# Substitutions in a minibinder against a Burkholderia pRiA4b Orf3-like protein

The binder covers an exposed strand edge and neighbouring loops on the plasmid pRiA4b Orf3-like domain-containing protein from the Burkholderia cepacia complex. All structures and effects described here are computed, not measured.

Target sequence: MRDAASVPSGPRVMRLRISLEGVEPAIWRRLEVPADIALDDLHDVIQAAMGWHNRHRYGFGLAGAIGMLPPTASGAADVRLEATGGAGSSFTYTYDLDDDWRHVIEIEAVSIAAPEVRTPRCVAGARACPPEDCGGPAGYAALLRTLSGRMTDDKRELLAWLDEPFDPEVFRVAEANARLASLR

Starting binder, 72 residues: MTLLEQYDEGFTRFRLLPAQPGPDTWILRIAPRDIRDRDPDYNFVEWIYTDRATFEAAAAPMREAFREKARQ

Predicted complex (target, then binder):
């Protein structure tokens, strides 16, 4: 018989590395989230961590295995992050099914959090989120080439479309966490 | 993507969409029944299999569960 004190107890937290496919250098975020977060809530967390505005369809792709899916599974609200696997596992998240922003989500670690710490947070990341509706990885690559080039009519049009200065290399953890804090 | 079978669960808000998106890839997708796939609120969760036998073993009980609910 096993002593209950030798089994970890308390809420589990997963550290996730979320990286955008098809963009180099990598755009990525490292998050700590409750292991029992529902996937529809994880979608909101990823949106906030990246900097998008939740305007498009999304989906999760999980590694299949022999085993029971709950017979009453009802979409992202009923699938929990911990059901996707443990440390070393990965799965995918796609935002905007037309622009096809595919993310690889790697579960880097599972740990026990202090009971009072249950909110998602961003702990690291790199590079700015691609603008909404810029045409996916290929469109973003073209955007970056135009932005880095000489002032042409195409570049003027791009700058007007962006409406704000855009620096592809800037990511600020504090800004991601401010967006996360405004989620309920 | 080539759909293999689709269920409409009578009083549930979700449907099961078994499919074969590629020659060596099978999926079990669950998506909202009443939200069209071009609606911005559309979302899905899917399980991805690269072995047909594993896909069929996972799919059979889920198909039956959805079929049973559809008869209600």
């Amino acid at each position: 018989m096993r002593d209950a004190a030798s089994v970890p107890s308390g809420p589990r937290v997963m550290r996730l590395r979320i990286s955008l496919e098809g963009v180099e250098p990598a755009i990525w975020r490292r998050l700590e989230v409750p292991a029992d977060i529902a996937l529809d809530d994880l979608h909101d967390v990823i949106q906030a961590a990246m900097g998008w505005h939740n305007r498009h369809r999304y989906g999760f792709g999980l590694a299949g295995a022999i085993g029971m899916l709950p017979p009453t599974a009802s979409g992202a609200a009923d699938v929990r992050l911990e059901a996707t696997g443990g440390a070393g596992s990965s799965f995918t998240y796609t935002y905007d099914l037309d622009d096809d922003w595919r993310h690889v989500i790697e579960i880097e670690a599972v740990s026990i959090a202090a009971p009072e710490v249950r909110t998602p947070r961003c702990v690291a990341g790199a590079r700015a989120c691609p603008p909404e509706d810029c045409g996916g990885p290929a469109g973003y690559a073209a955007l970056l080439r135009t932005l880095s080039g000489r002032m042409t009519d195409d570049k003027r049009e791009l700058l007007a479309w962006l409406d704000e200065p855009f620096d592809p290399e800037v990511f600020r953890v504090a800004e991601a966490n401010a967006r996360l804090a405004s989620l309920r | 993507m080539t759909l293999l079978e689709q269920y409409d669960e009578g009083f549930t808000r979700f449907r099961l969409l078994p499919a074969q998106p590629g020659p060596d890839t099978w999926i079990l997708r669950i998506a909202p029944r009443d939200i069209r796939d071009r609606d911005p609120d559309y979302n899905f969760v899917e399980w991805i299999y690269t072995d047909r036998a594993t896909f069929e073993a996972a799919a059979a009980p889920m198909r039956e569960a959805f079929r049973e609910k559809a008869r209600q």

The binder's fourth strand pairs with the target backbone from Tyr58 to Gly64, and its helix lies against the target loop spanning Ile66 to Pro71. Each variant is compared with the parent sequence, the best design up to that point.

1. Phe44His with Val45Ile sharply decreases predicted affinity. In the fourth strand, His44 keeps the backbone pairing but loses phenylalanine's packing on target Tyr58, while Ile45 adds target Gly75 to valine's contacts. A smaller, polar ring may suit this site poorly, although the substitutions are not tested separately.

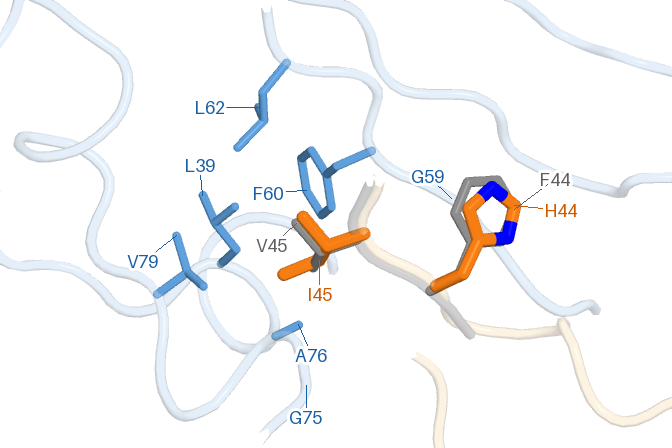
Phe44His and Val45Ile near target Gly59, Phe60, Leu62 and Ala76, with old side chains gray, new ones orange and target residues blue. Only one of the repeated predictions is pictured each time, with dashes for its possible hydrogen bonds; some don't hold up in repeat predictions, and the text doesn't count them.

2. Glu46Arg has a large negative predicted effect. Arginine retains the backbone hydrogen bonds to target Phe60 and Leu62, but neighbouring binder Trp47 no longer packs on target Leu69. The longer, oppositely charged side chain may disturb the strand's surroundings; its own contacts offer no explanation.

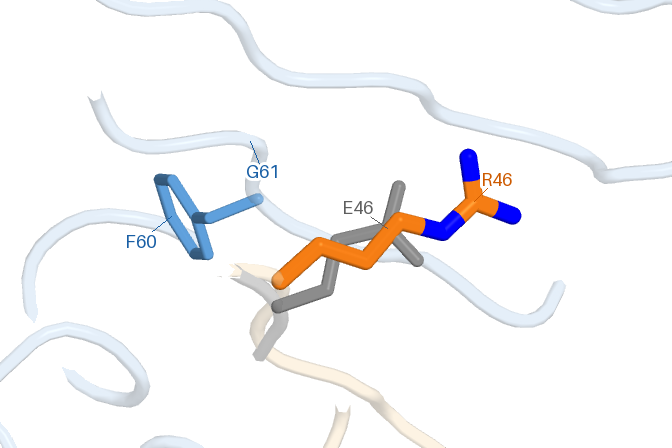
Glu46Arg beside target Phe60 and Gly61.

3. Glu46Leu with Thr54Lys is expected to hurt badly. The complex cannot be modelled with confidence, so the new contacts are unknown. In the parent sequence, Glu46 pairs with the target strand and Thr54, in the helix, packs on target Ile66. Either substitution could be responsible.

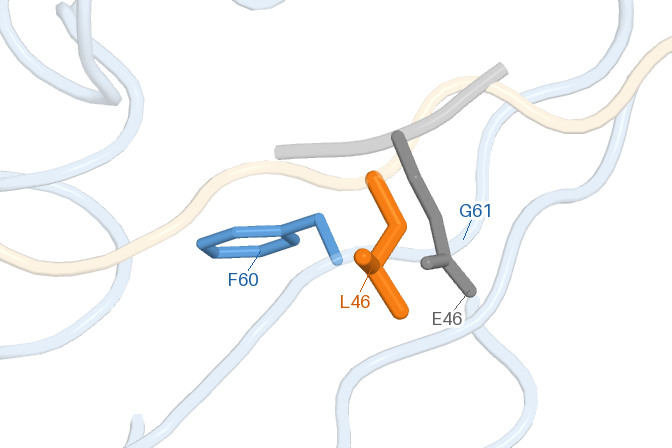
Glu46Leu with target Phe60 and Gly61.

4. With Pro61Trp and Met62Tyr in the helix, the modelled interaction gets much weaker. Trp61 packs on target Gly67 instead of Met68. Tyr62 hydrogen-bonds to the backbone of target Met68 and Leu69 but loses methionine's contact with Pro71. Farther away, binder Asp37 loses its hydrogen bond to target Arg57, suggesting that the bulky rings alter how the binder sits.

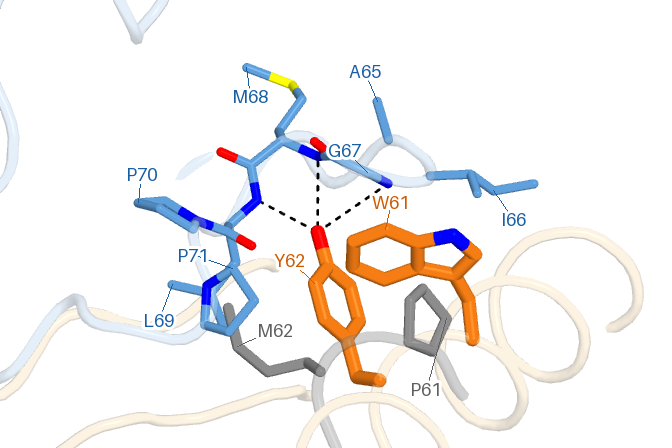
Pro61Trp and Met62Tyr along the target loop from Ala65 to Pro71.

5. Predicted affinity decreases with Phe14Tyr and Phe44Tyr. Tyr14, in the second strand, gains a hydrogen bond to the backbone of target Ala73, where phenylalanine had no stable contact. Tyr44 stays paired but stops packing on target Tyr58, and binder Tyr42 loses contacts with target Tyr58 and Leu97. These losses may outweigh the gains.

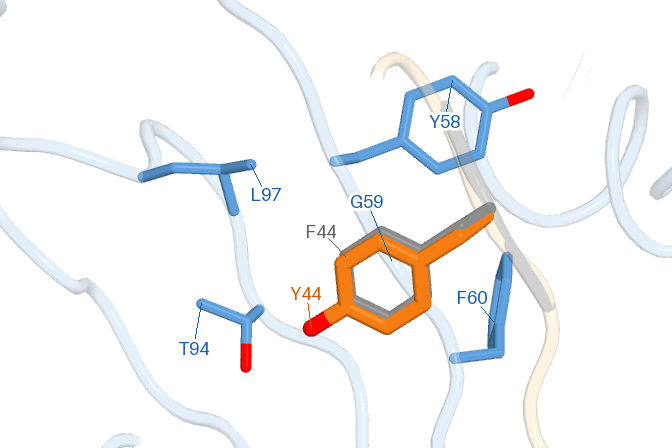
Phe44Tyr among target Tyr58, Gly59, Phe60, Thr94 and Leu97.

6. Ile48Ala has a positive predicted effect. Alanine preserves the backbone hydrogen bonds to target Leu62 and Gly64, so pairing does not need isoleucine's bulk. Binder Asp37 and Asp39 now form salt bridges with target Arg57, although binder Tyr42 loses its contact there. A small repositioning may bring these opposite charges together. This variant becomes the parent sequence.

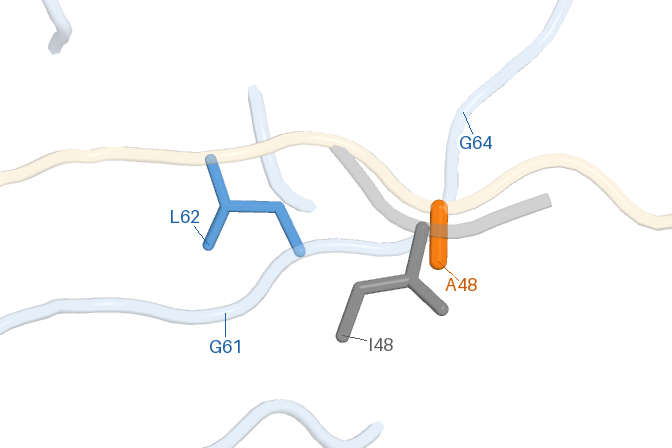
Ile48Ala opposite target Gly61, Leu62 and Gly64.

7. Asn43Ala with Tyr49Phe greatly weakens the modelled interaction. At one end of the fourth strand, Ala43 still contacts target Tyr58, hydrogen-bonding through its own backbone. At the other, Phe49 packs on target Ala65 as well as Gly64. Binder Asp37 and Asp41 lose their interactions with target Arg57, which may contribute to the decline.

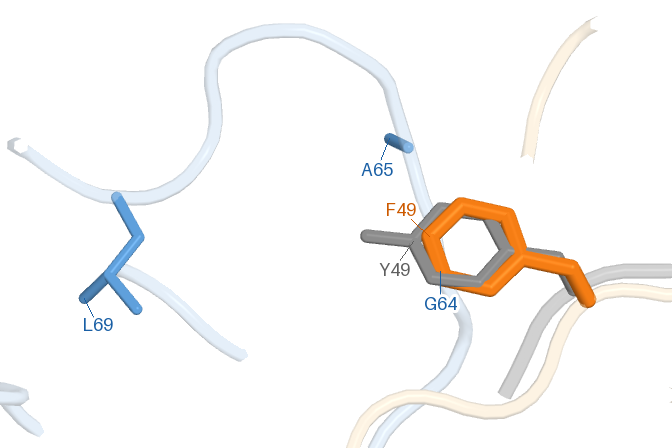
Tyr49Phe near target Gly64, Ala65 and Leu69.

8. For Val45Glu with Ala48Ile, the predicted effect is strongly negative, and no reliable binding arrangement emerges. Val45 had packed on target Leu62 and Ala76, a nonpolar site where burying a carboxylate should be costly. Because the starting design accommodates Ile48, glutamate is the likelier main cause.

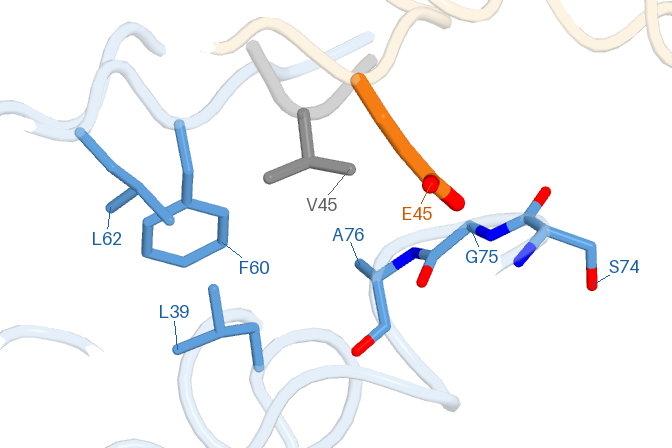
Val45Glu, overlaid on the parent's pose, among target Leu39, Phe60, Leu62 and Ala76.

9. Tyr49Phe alone decreases predicted affinity by a wide margin. The ring again adds target Ala65 to its Gly64 contact, but the binder shifts. Its Phe14 and Ile30 leave target Ser74, and its Asp37 loses the salt bridge to target Arg57. In this parent sequence, removing the hydroxyl appears to trade distant contacts for a local one.

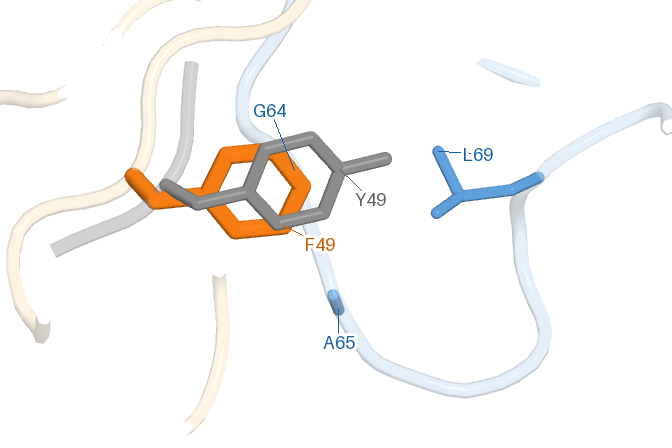
Tyr49Phe with target Gly64, Ala65 and Leu69.

10. Ala65Gly, in the binder's helix, is expected to hurt considerably. Alanine only grazes target Pro71, and glycine makes no lasting contact. Binder Phe14 and Ile30 again leave target Ser74, and the salt bridge from binder Asp37 gives way to a backbone hydrogen bond. Glycine tends to destabilize helices, which could explain such widespread changes.

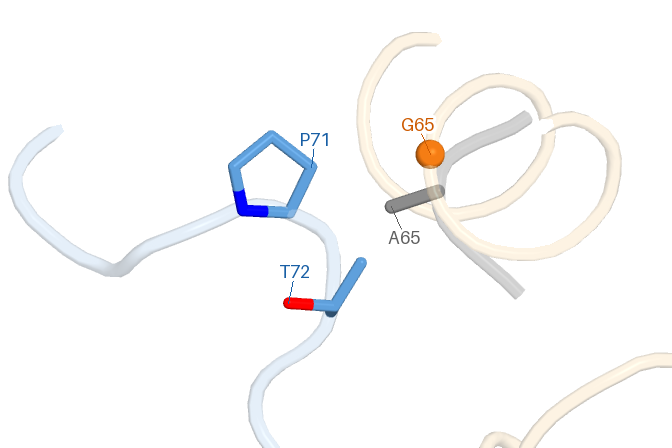
Binder Ala65Gly near target Pro71 and Thr72.

11. Pro32Glu with Ala58Asn increases predicted affinity. In the third strand, proline packed on target Gly75, whereas Glu32 hydrogen-bonds to the backbone of target Ala76. In the helix, Asn58 brushes more of the target loop than alanine did, and binder Asp39 engages target Arg57 more extensively. Polar side chains may suit the exposed loop backbone, but neither substitution is isolated. Both are carried forward.

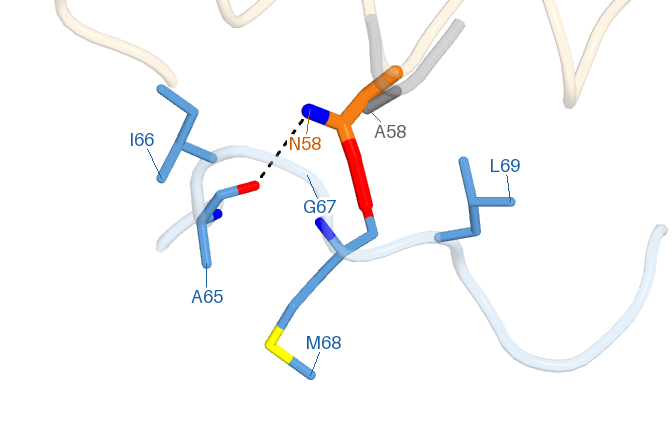
Ala58Asn facing target Ala65, Ile66, Gly67, Met68 and Leu69.

12. The modelled interaction gets weaker with Asp41Leu and Phe44Met. Leu41, in the loop before the fourth strand, keeps the backbone hydrogen bond to target Arg57 and adds packing on Arg57 and Leu97. Met44 stays paired but loses phenylalanine's packing on target Gly59 and Leu97. A flexible chain probably covers the flat surface over glycine less well than a ring.

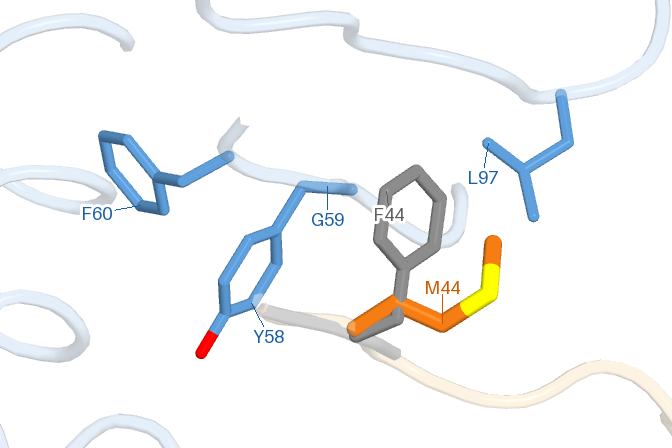
Phe44Met over target Tyr58, Gly59, Phe60 and Leu97.

13. Phe14Thr with Ala48Leu leaves predicted affinity essentially unchanged. Thr14 scarcely reaches target Ser74, on which phenylalanine packed, and Leu48 pairs as alanine did. Binder Asn58 gains a hydrogen bond to the target backbone while binder Glu32 loses its own. Position 48 can apparently accept a larger residue here, though opposing effects may cancel. The parent sequence is retained.

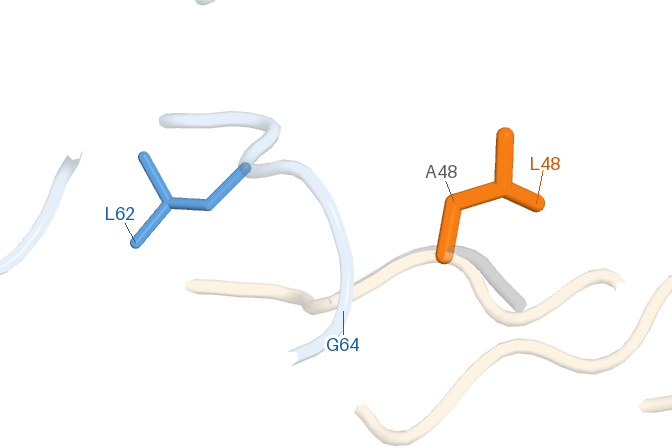
Ala48Leu opposite target Leu62 and Gly64.

14. Pro18Val with Tyr49Phe is expected to help. Neither proline nor valine at position 18, in the second strand, contacts the target steadily. Phe49 keeps tyrosine's packing on target Gly64 and now reaches Leu69, rather than Ala65 as in variants 7 and 9. Valine may regularize the strand, or the inherited Glu32 and Asn58 may change how the ring fits. The pair enters the parent sequence.

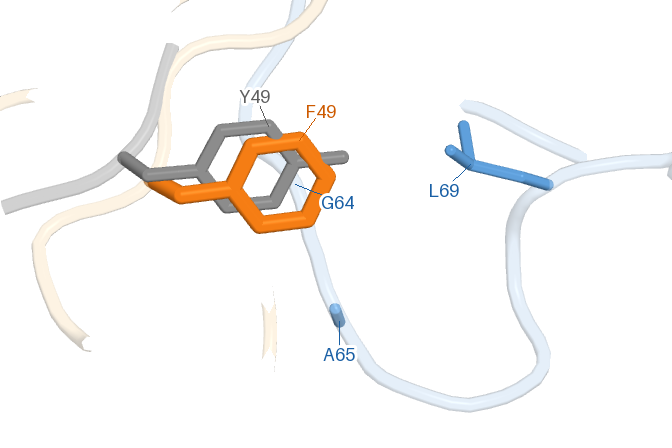
Tyr49Phe alongside target Gly64, Ala65 and Leu69.

15. Glu32Tyr with Asp41Glu has a negative predicted effect. Tyr32 exchanges contacts with target Gly75 and Ala76 for a hydrogen bond to target Asp40 and packing on Ala77. Glu41 keeps its backbone hydrogen bond to target Arg57 and avoids aspartate's close approach to the like-charged target Asp98. However, binder Tyr7 loses its hold on target Ser74, suggesting a poorer fit along that loop.

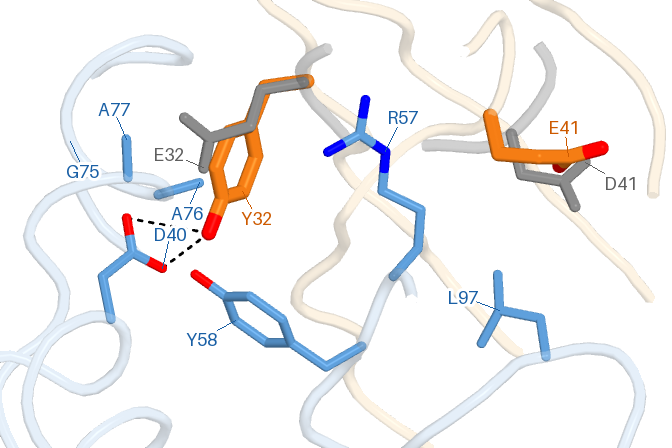
Glu32Tyr and Asp41Glu near target Asp40, Arg57, Gly75, Ala76, Ala77 and Leu97.

Variant 14 is the best design overall, carrying Pro18Val, Pro32Glu, Ile48Ala, Tyr49Phe and Ala58Asn. Its predicted affinity is far higher than the starting design's, and its interface is modelled with confidence.

Final binder: MTLLEQYDEGFTRFRLLVAQPGPDTWILRIAERDIRDRDPDYNFVEWAFTDRATFEANAAPMREAFREKARQ

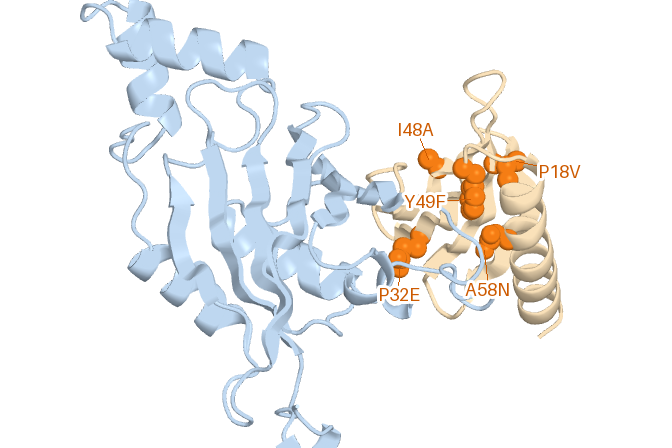
The final complex, with the target pale blue, the binder pale orange and side chains that differ from the start as orange spheres.

The predictions favor a binder that pairs with the target's strand edge through positions 44, 46 and 48, with Phe44 over target Gly59 and Leu97, nonpolar Val45 against Leu62 and Ala76, and Trp47 against Leu69. They favor keeping Glu46, and prefer alanine to isoleucine at 48, although leucine is tolerated alongside Thr14. Phe49 is favored only together with Val18, Glu32 and Asn58.

Around this strand, the predictions favor acidic binder residues at 37 and 39 facing target Arg57, and binder Tyr7, Phe14, Ile30 and Glu32 covering the target from Ala73 to Ala76. They disfavor arginine at binder position 46 and glycine at 65. On the less certain evidence of paired substitutions, they also argue against replacing Phe44, placing a charge at 45, or putting bulky rings at 32, 61 and 62.